# Substitutions in a minibinder against a gluconate 2-dehydrogenase subunit 3 family protein

The target is a gluconate 2-dehydrogenase subunit 3 family protein from Chloroflexota.

Target sequence: MSSTMSALFDECQLRCLAALLDTLIPPDDFPGAWDAGVGDYLQRQLQGDLADLGSSYHDFLRCLDAAARHLHKRDFADLALDARSELLHKVENHQITASWMLEPGKFFPKIVEHCGEGYYSDPGNGGNREGIAWQMIGFEVRG

Starting binder: SKEEIYEKLKEFYKKLKEQMKENDSFFEQFLKFFKEMEKFLQEIYKEFGLDPKEFSKIAPEFFKEMMKFLKEFVQ

Predicted complex (target, then binder):
């Protein structure tokens, strides 16, 4: 039996995830986490080694949007970086909760770990797209 | 020398580990860590002129170990 899964995240979830990842590793003189391919890395990991965390990721992203709407009347992805960062500090300090995920602050550190792994991993894993992390240090690699 | 670079990576990592123990916010430590890591790697490349392919082989393993240490400070 062949199971075809298009994407683990719908467009709204991808918007929120991209904003989350770009809050953790923001674009500046170098690309942020999203343009570096961390989202692709996560989707591959959630189909493999991290398969049992898919619902937790969905619930967490739902928490971010719910909190953003409550605090700012806007989706998380529509907030400025400073407001997104402040919201993540609230998550870490256990000031955000929801009926579908009582302790998003306990899951948040796993997301941070996965983001860093995706950003600095071998490009073959989906992240560090085209060796972007190596390019930040003046390192150019095609081979 | 490759040994000197490896020792500098170890010292950098150890220093960040000590700093993380002193701060309350894991998220804030992560943000500081990534900015400092970018600067550190740029200085290593500039100072030692690392062969790009050799540095990329060394760096991924260090980042995996670094992520493991960050995981240890998750409460």
């Amino acid at each position: 039996m062949s199971s075809t899964m298009s994407a683990l995240f719908d467009e709204c979830q991808l918007r929120c995830l991209a904003a989350l990842l770009d809050t953790l590793i923001p674009p500046d003189d170098f690309p942020g986490a999203w343009d570096a391919g961390v989202g692709d890395y996560l989707q591959r990991q959630l189909q493999g080694d991290l398969a049992d965390l898919g619902s937790s990721y969905h619930d967490f992203l739902r928490c971010l949007d719910a909190a953003a709407r409550h605090l700012h009347k806007r989706d998380f992805a529509d907030l400025a970086l400073d407001a997104r960062s402040e919201l993540l500090h609230k998550v870490e300090n256990h000031q955000i909760t929801a009926s579908w995920m009582l302790e998003p602050g306990k899951f948040f550190p796993k997301i941070v770990e996965h983001c860093g792994e995706g950003y600095y991993s071998d490009p073959g894993n989906g992240g560090n797209r085209e060796g972007i992390a190596w390019q930040m240090i003046g390192f150019e690699v095609r081979g | 020398s490759k040994e000197e670079i490896y020792e500098k990576l170890k010292e950098f990592y150890k220093k960040l580990k000590e700093q993380m123990k002193e701060n309350d916010s894991f998220f804030e430590q992560f943000l500081k860590f990534f900015k400092e890591m970018e600067k550190f790697l740029q200085e290593i490349y500039k100072e030692f002129g690392l062969d790009p392919k050799e540095f990329s082989k060394i760096a991924p393993e260090f980042f995996k170990e670094m992520m493991k240490f960050l995981k240890e400070f998750v409460q």

Each effect reported here rests on how a modelled interface is rated, so structures and outcomes alike are computed, not measured.

## K46->E

Problem: What does reversing a charge in the binder's second helix with K46->E do?

Solution: The variant ranks about the same. The model cannot place the binder reliably with either residue, so there are no contacts to compare. The starting design remains the current lead.

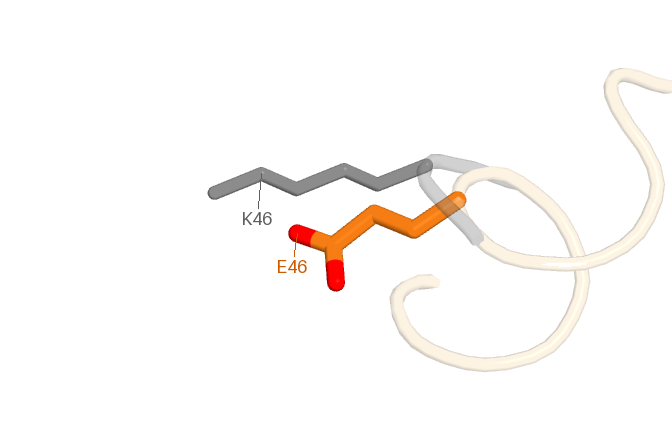
K46->E with the old binder laid onto the new pose, the old side chain gray and the new one orange; target residues, blue in close-ups, are too distant to draw. Throughout, dashed lines are the polar contacts of just the one model drawn; only those that persist from model to model count as bonds in the text.

## K39->R

Problem: Does K39->R, which keeps a positive charge in the second helix, matter?

Solution: It is predicted to be harmless but no help. Arginine offers more hydrogen-bond donors than lysine, yet the binder's placement stays uncertain, and K39 is kept.

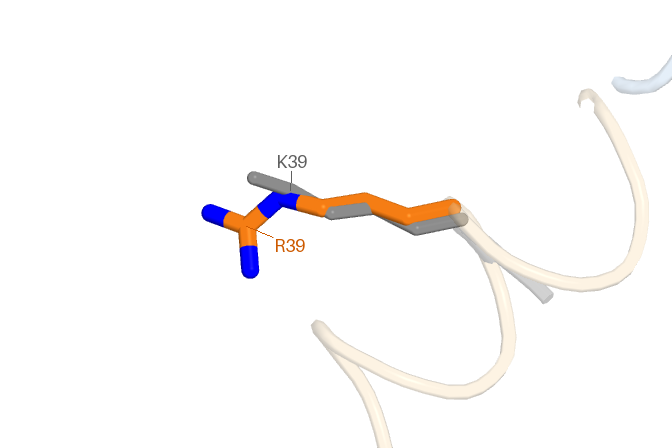
K39->R, with no target residue near enough to draw.

## F63->H

Problem: How does the binder fare with F63->H, a smaller, more polar ring in its third helix?

Solution: The prediction is essentially unchanged, and F63 stays. Neither design docks convincingly, so the tie says little about what this position needs.

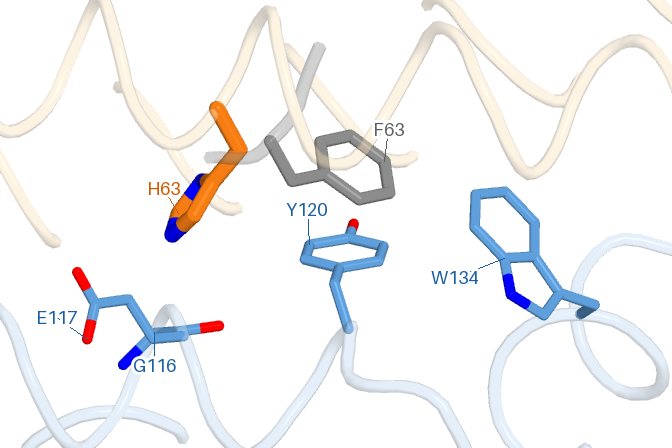
F63->H beside target G116, E117, Y120 and W134.

## K35->E, Q42->W and D51->E

Problem: What comes of K35->E and Q42->W in the second helix, with D51->E in the following loop?

Solution: The variant comes out level and is set aside. A reversed charge, a large aromatic ring and a longer acid together still yield no dependable pose.

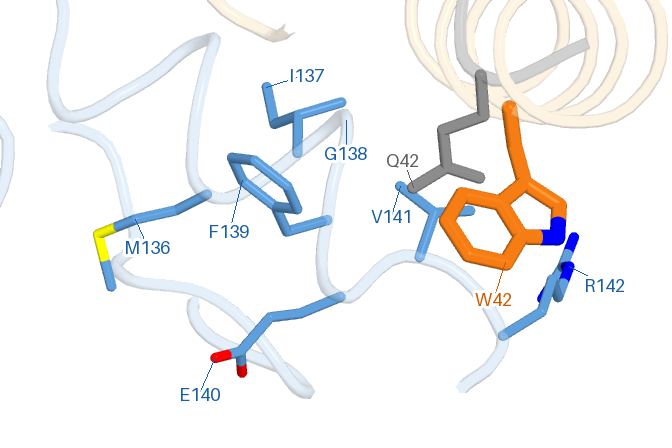
Q42->W beside target residues M136 through R142.

## F26->Y, K35->R and M67->Y

Problem: Where do F26->Y and K35->R in the second helix, plus M67->Y in the third, leave the design?

Solution: It ranks worse, and all three are dropped. Both tyrosines put a hydroxyl where a nonpolar side chain stood, but without a trustworthy pose, contacts cannot explain the decline.

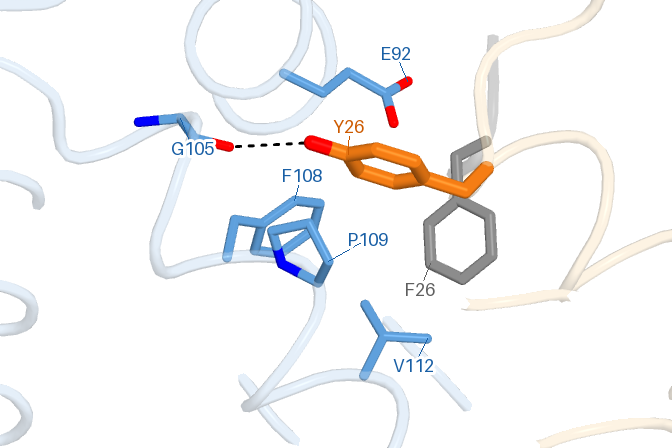
F26->Y beside target E92, G105, F108, P109 and V112.

## E28->D

Problem: What happens when E28->D shortens an acid near the start of the second helix?

Solution: The variant comes out ahead in the prediction and becomes the current lead. The binder now has a defined pose, in which its D28 hydrogen-bonds to target H89. The charge is the same, so the shorter reach and lower flexibility of aspartate probably suit this histidine.

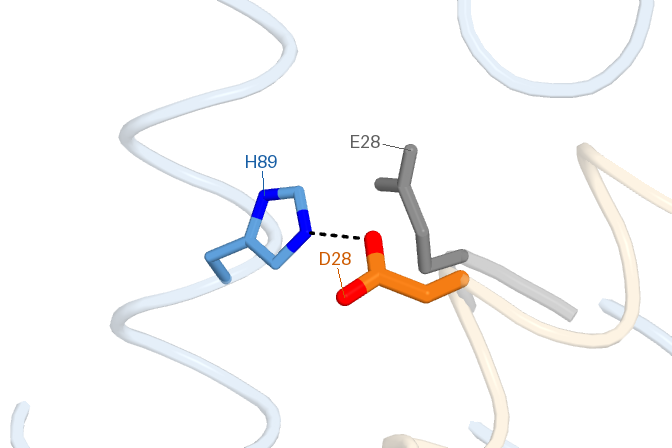
E28->D beside target H89.

## E38->I, Q42->D and A59->E

Problem: How do E38->I and Q42->D in the second helix combine with A59->E in the third?

Solution: The set is predicted to be harmful and is discarded. In the current lead, binder E38 lies against target F30 and near the like charge of target D28. Binder Q42 grazes target F30, and A59 rests on target Y120.

The variant loses its reliable pose. New acids beside aromatic rings may cost more than removing the repulsion gains, though no substitution is isolated.

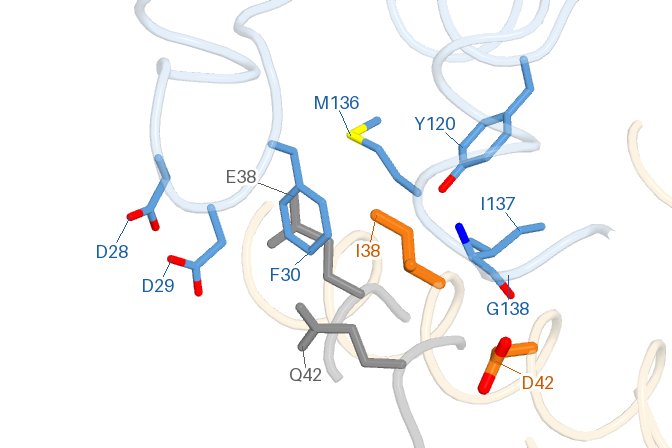
E38->I and Q42->D near target D28, F30, Y120 and I137.

## S25->K

Problem: What is the effect of S25->K in the loop before the second helix?

Solution: The design ranks worse, so S25 stays. Serine hydrogen-bonds to target E92, whereas with lysine the docking becomes uncertain. A positive charge might seem a good match for glutamate, but this spot probably needs a short side chain with a well-placed hydroxyl.

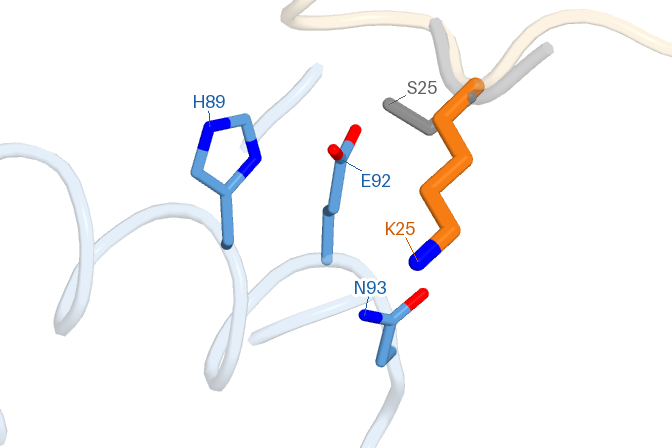
S25->K beside target H89, E92 and N93.

## F27->M, E38->D and L50->R

Problem: What follows from F27->M and E38->D in the second helix, with L50->R in the next loop?

Solution: The variant falls behind in the prediction and is not kept. In the current lead, binder F27 nestles among target L24, S85, L88, H89 and F108, with a backbone hydrogen bond to E92. Binder L50 only brushes target F139.

No clear pose survives the changes. Methionine may fill the pocket less well than a ring, and aspartate retains the negative charge at 38, but the blame cannot be divided.

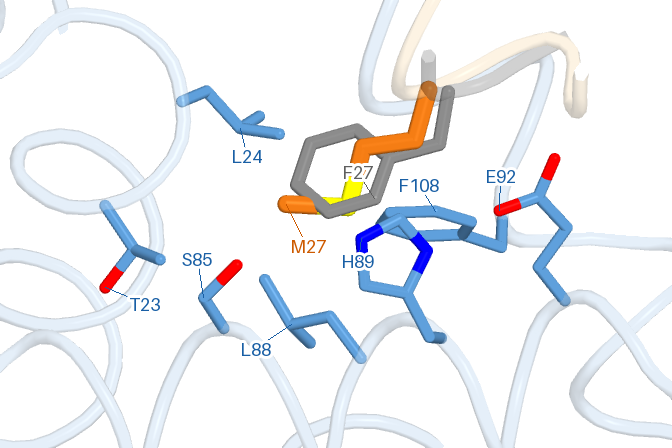
F27->M among target L24, S85, L88, H89, E92 and F108.

## E38->Q, F55->H and P60->L

Problem: How does the design respond to E38->Q in the second helix, with F55->H and P60->L in the third?

Solution: It ranks far better and becomes the current lead. Binder Q38 keeps the contact with target F30 without a charge to repel target D28. Binder L60 lies against target E117 and Y120, where proline hardly reached Y120, and leucine generally suits a helix better.

Binder H55 gives up phenylalanine's contacts with target I137 and F139. Binder Y45 leaves target G138 and F139, while P52 moves from F139 to W134. Charge relief and a better third helix are plausible causes, but no single substitution can take the credit.

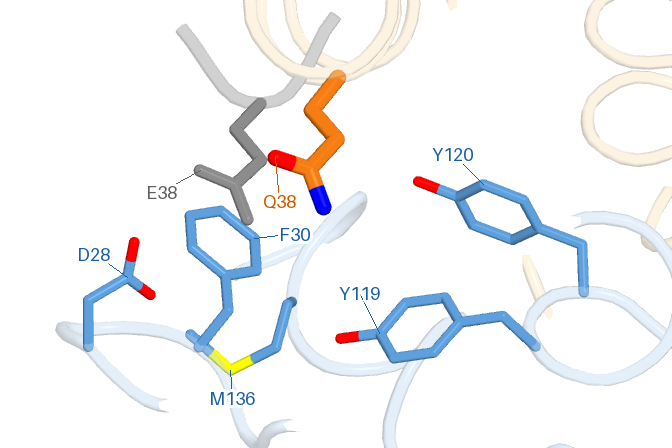
E38->Q beside target D28, F30, Y119, Y120 and M136.

## Q42->A

Problem: What does trimming a second-helix side chain with Q42->A do?

Solution: It is predicted to be helpful and is carried forward. Glutamine hydrogen-bonds to the backbone of target M136 and touches I137, while alanine makes no consistent contact in this comparison. Binder L41 also leaves target I137, but binder Q38 gains a hydrogen bond to target Y119. A small, helix-favoring residue may let the helix settle into a better position.

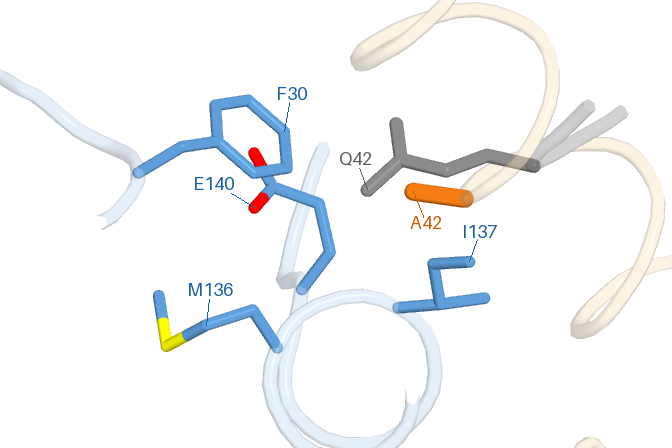
Q42->A near target F30, M136, I137 and E140.

## S56->A

Problem: Does removing a hydroxyl from the third helix with S56->A change anything?

Solution: The variant comes out ahead in the prediction and takes over as the current lead. Both serine and alanine sit against target W134, and binder H55 now joins them there. A methyl group likely suits the tryptophan ring better than a hydroxyl, and alanine also favors a helix.

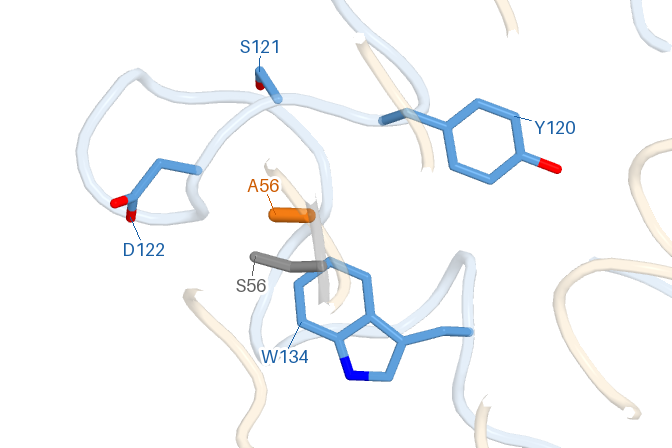
S56->A beside target Y120, S121, D122 and W134.

## F63->N

Problem: What if F63->N puts a small amide in the third helix?

Solution: The design ranks far worse, so F63 is retained. Phenylalanine lies across target E113, G116 and E117, while asparagine offers a hydrogen bond to the G116 backbone instead. Binder F26, L31 and P52 lose target F108, L24 and W134 respectively, although binder F27 picks up target T23 and L31 reaches P26.

Glycine leaves a hollow on a helix surface that a broad ring can probably cover better. The earlier tie with histidine arose when there was no settled interface to lose.

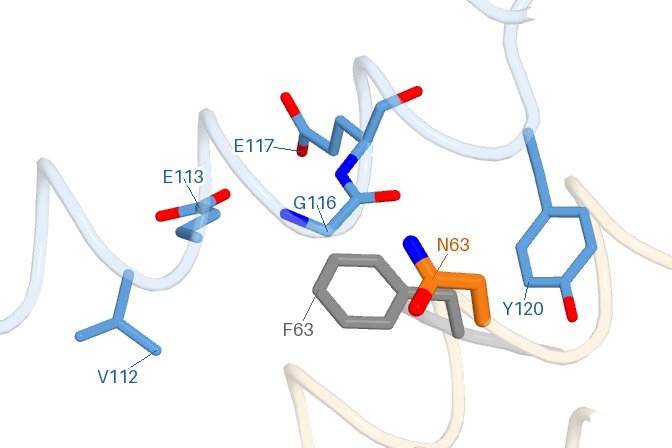
F63->N beside target V112, E113, G116, E117 and Y120.

## K46->E on the current lead

Problem: Now that the binder has a defined pose, what does K46->E in the second helix do?

Solution: It is again predicted to be harmless, with no gain, and K46 stays. Neither residue holds a lasting contact with the target. Elsewhere, binder H55 gains a hydrogen bond to target W134 and binder F30 loses target I25.

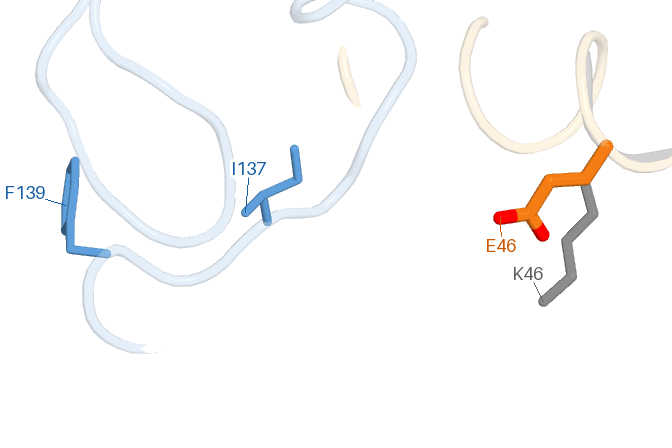
K46->E near target I137 and F139.

## Q38->M

Problem: How does Q38->M, a nonpolar side chain of similar length in the second helix, compare?

Solution: It comes out behind in the prediction, and Q38 remains. Methionine touches target F30, Y119 and Y120 but cannot keep glutamine's hydrogen bond to Y119. Binder L31, A42 and H55 also lose contact with target L24, F30 and W134 respectively.

The position seems to favor a neutral, polar group. That fits the isoleucine and aspartate variants too, although both carry other substitutions.

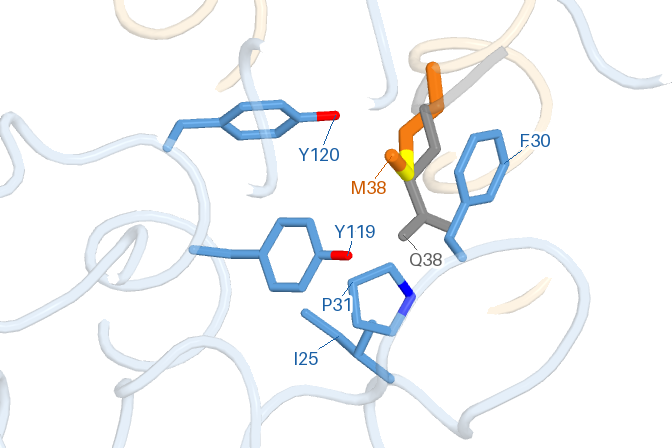
Q38->M beside target I25, F30, P31, Y119 and Y120.

## K2->E

Problem: What does K2->E, a charge reversal at the start of the first helix, do?

Solution: The variant ranks worse and is dropped. Neither residue steadily touches the target, yet binder F26, H55 and V74 lose target F108, W134 and P109 respectively. Local contacts do not explain this result.

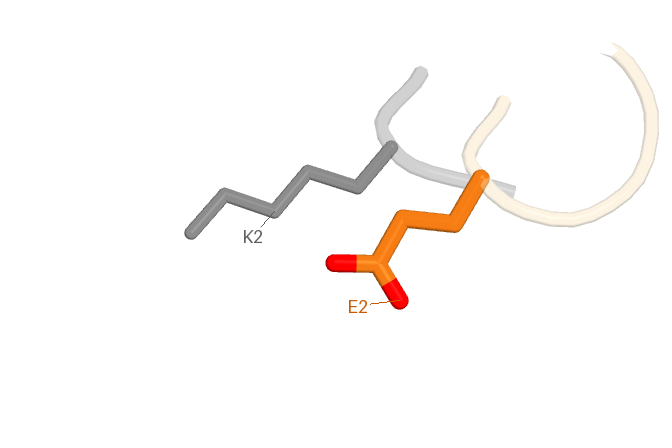
K2->E, with no target residue near enough to draw.

## F34->N, L41->V and F63->N

Problem: What is the result of F34->N and L41->V in the second helix, together with F63->N in the third?

Solution: The variant comes out far behind in the prediction and is rejected. Binder F34 contacts target I25, Y119 and Y120. Asparagine there keeps I25 and hydrogen-bonds to Y120 and the L24 backbone. Binder V41 loses leucine's contact with target Y120, and N63 sits by target W134, away from G116.

The pose shifts, bringing binder F30 and L70 onto target G116 and M66 onto Y120, while the bond from binder Q38 to target Y119 disappears. New hydrogen bonds apparently cannot replace the lost nonpolar surface. F63->N is very costly alone, so the other substitutions' share is unknown.

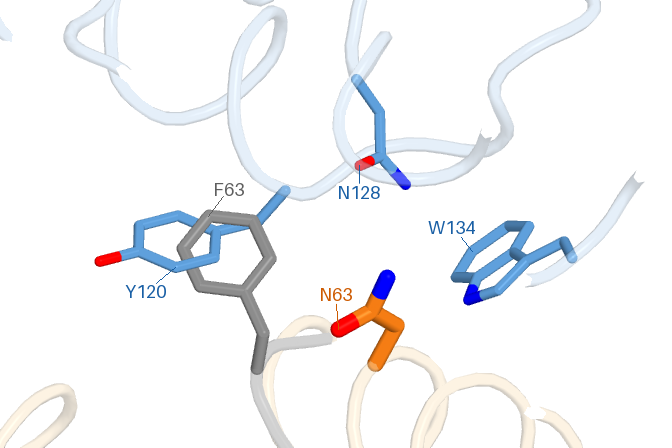
F63->N with the old binder laid onto the new pose, near target Y120, N128 and W134.

## The design and its target

The best design carries E28->D, E38->Q, Q42->A, F55->H, S56->A and P60->L. It ranks far better than the start and has a confidently predicted interface.

Final binder: SKEEIYEKLKEFYKKLKEQMKENDSFFDQFLKFFKEMQKFLAEIYKEFGLDPKEHAKIALEFFKEMMKFLKEFVQ

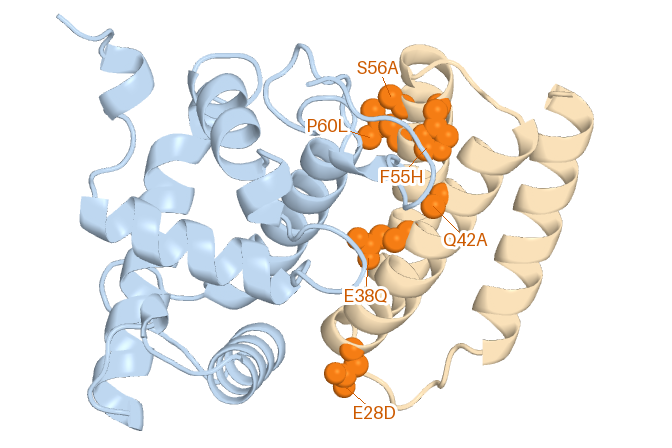
The final complex, with the target pale blue, the binder pale orange and side chains that differ from the start as orange spheres.

Around target H89 and E92, the predictions favor short hydrogen-bonding side chains at binder S25 and D28. Between them, binder F26 lies on target F108, P109 and V112, and F27 fills the pocket by target L24 and L88. These rings are changed only alongside other residues, so their importance is inferred mainly from the structure.

Further along, the predictions favor a broad ring at binder 63 over target G116, a neutral amide at 38 by target Y119, and alanine at 42 and 56, the latter against target W134. Binder F34, M37, L41 and A59 surround target Y120, and L60 meets target E117. Binder K35 and K71 form salt bridges with target D28 and E113, though their individual contributions are untested.

The predictions argue against lysine at binder 25, methionine at 38, asparagine at 63, glutamate at 2 and, less certainly, an acid at 38 near target D28. Overall, they favor keeping nonpolar cover on the target's helices, with polar groups sized to reach a specific partner.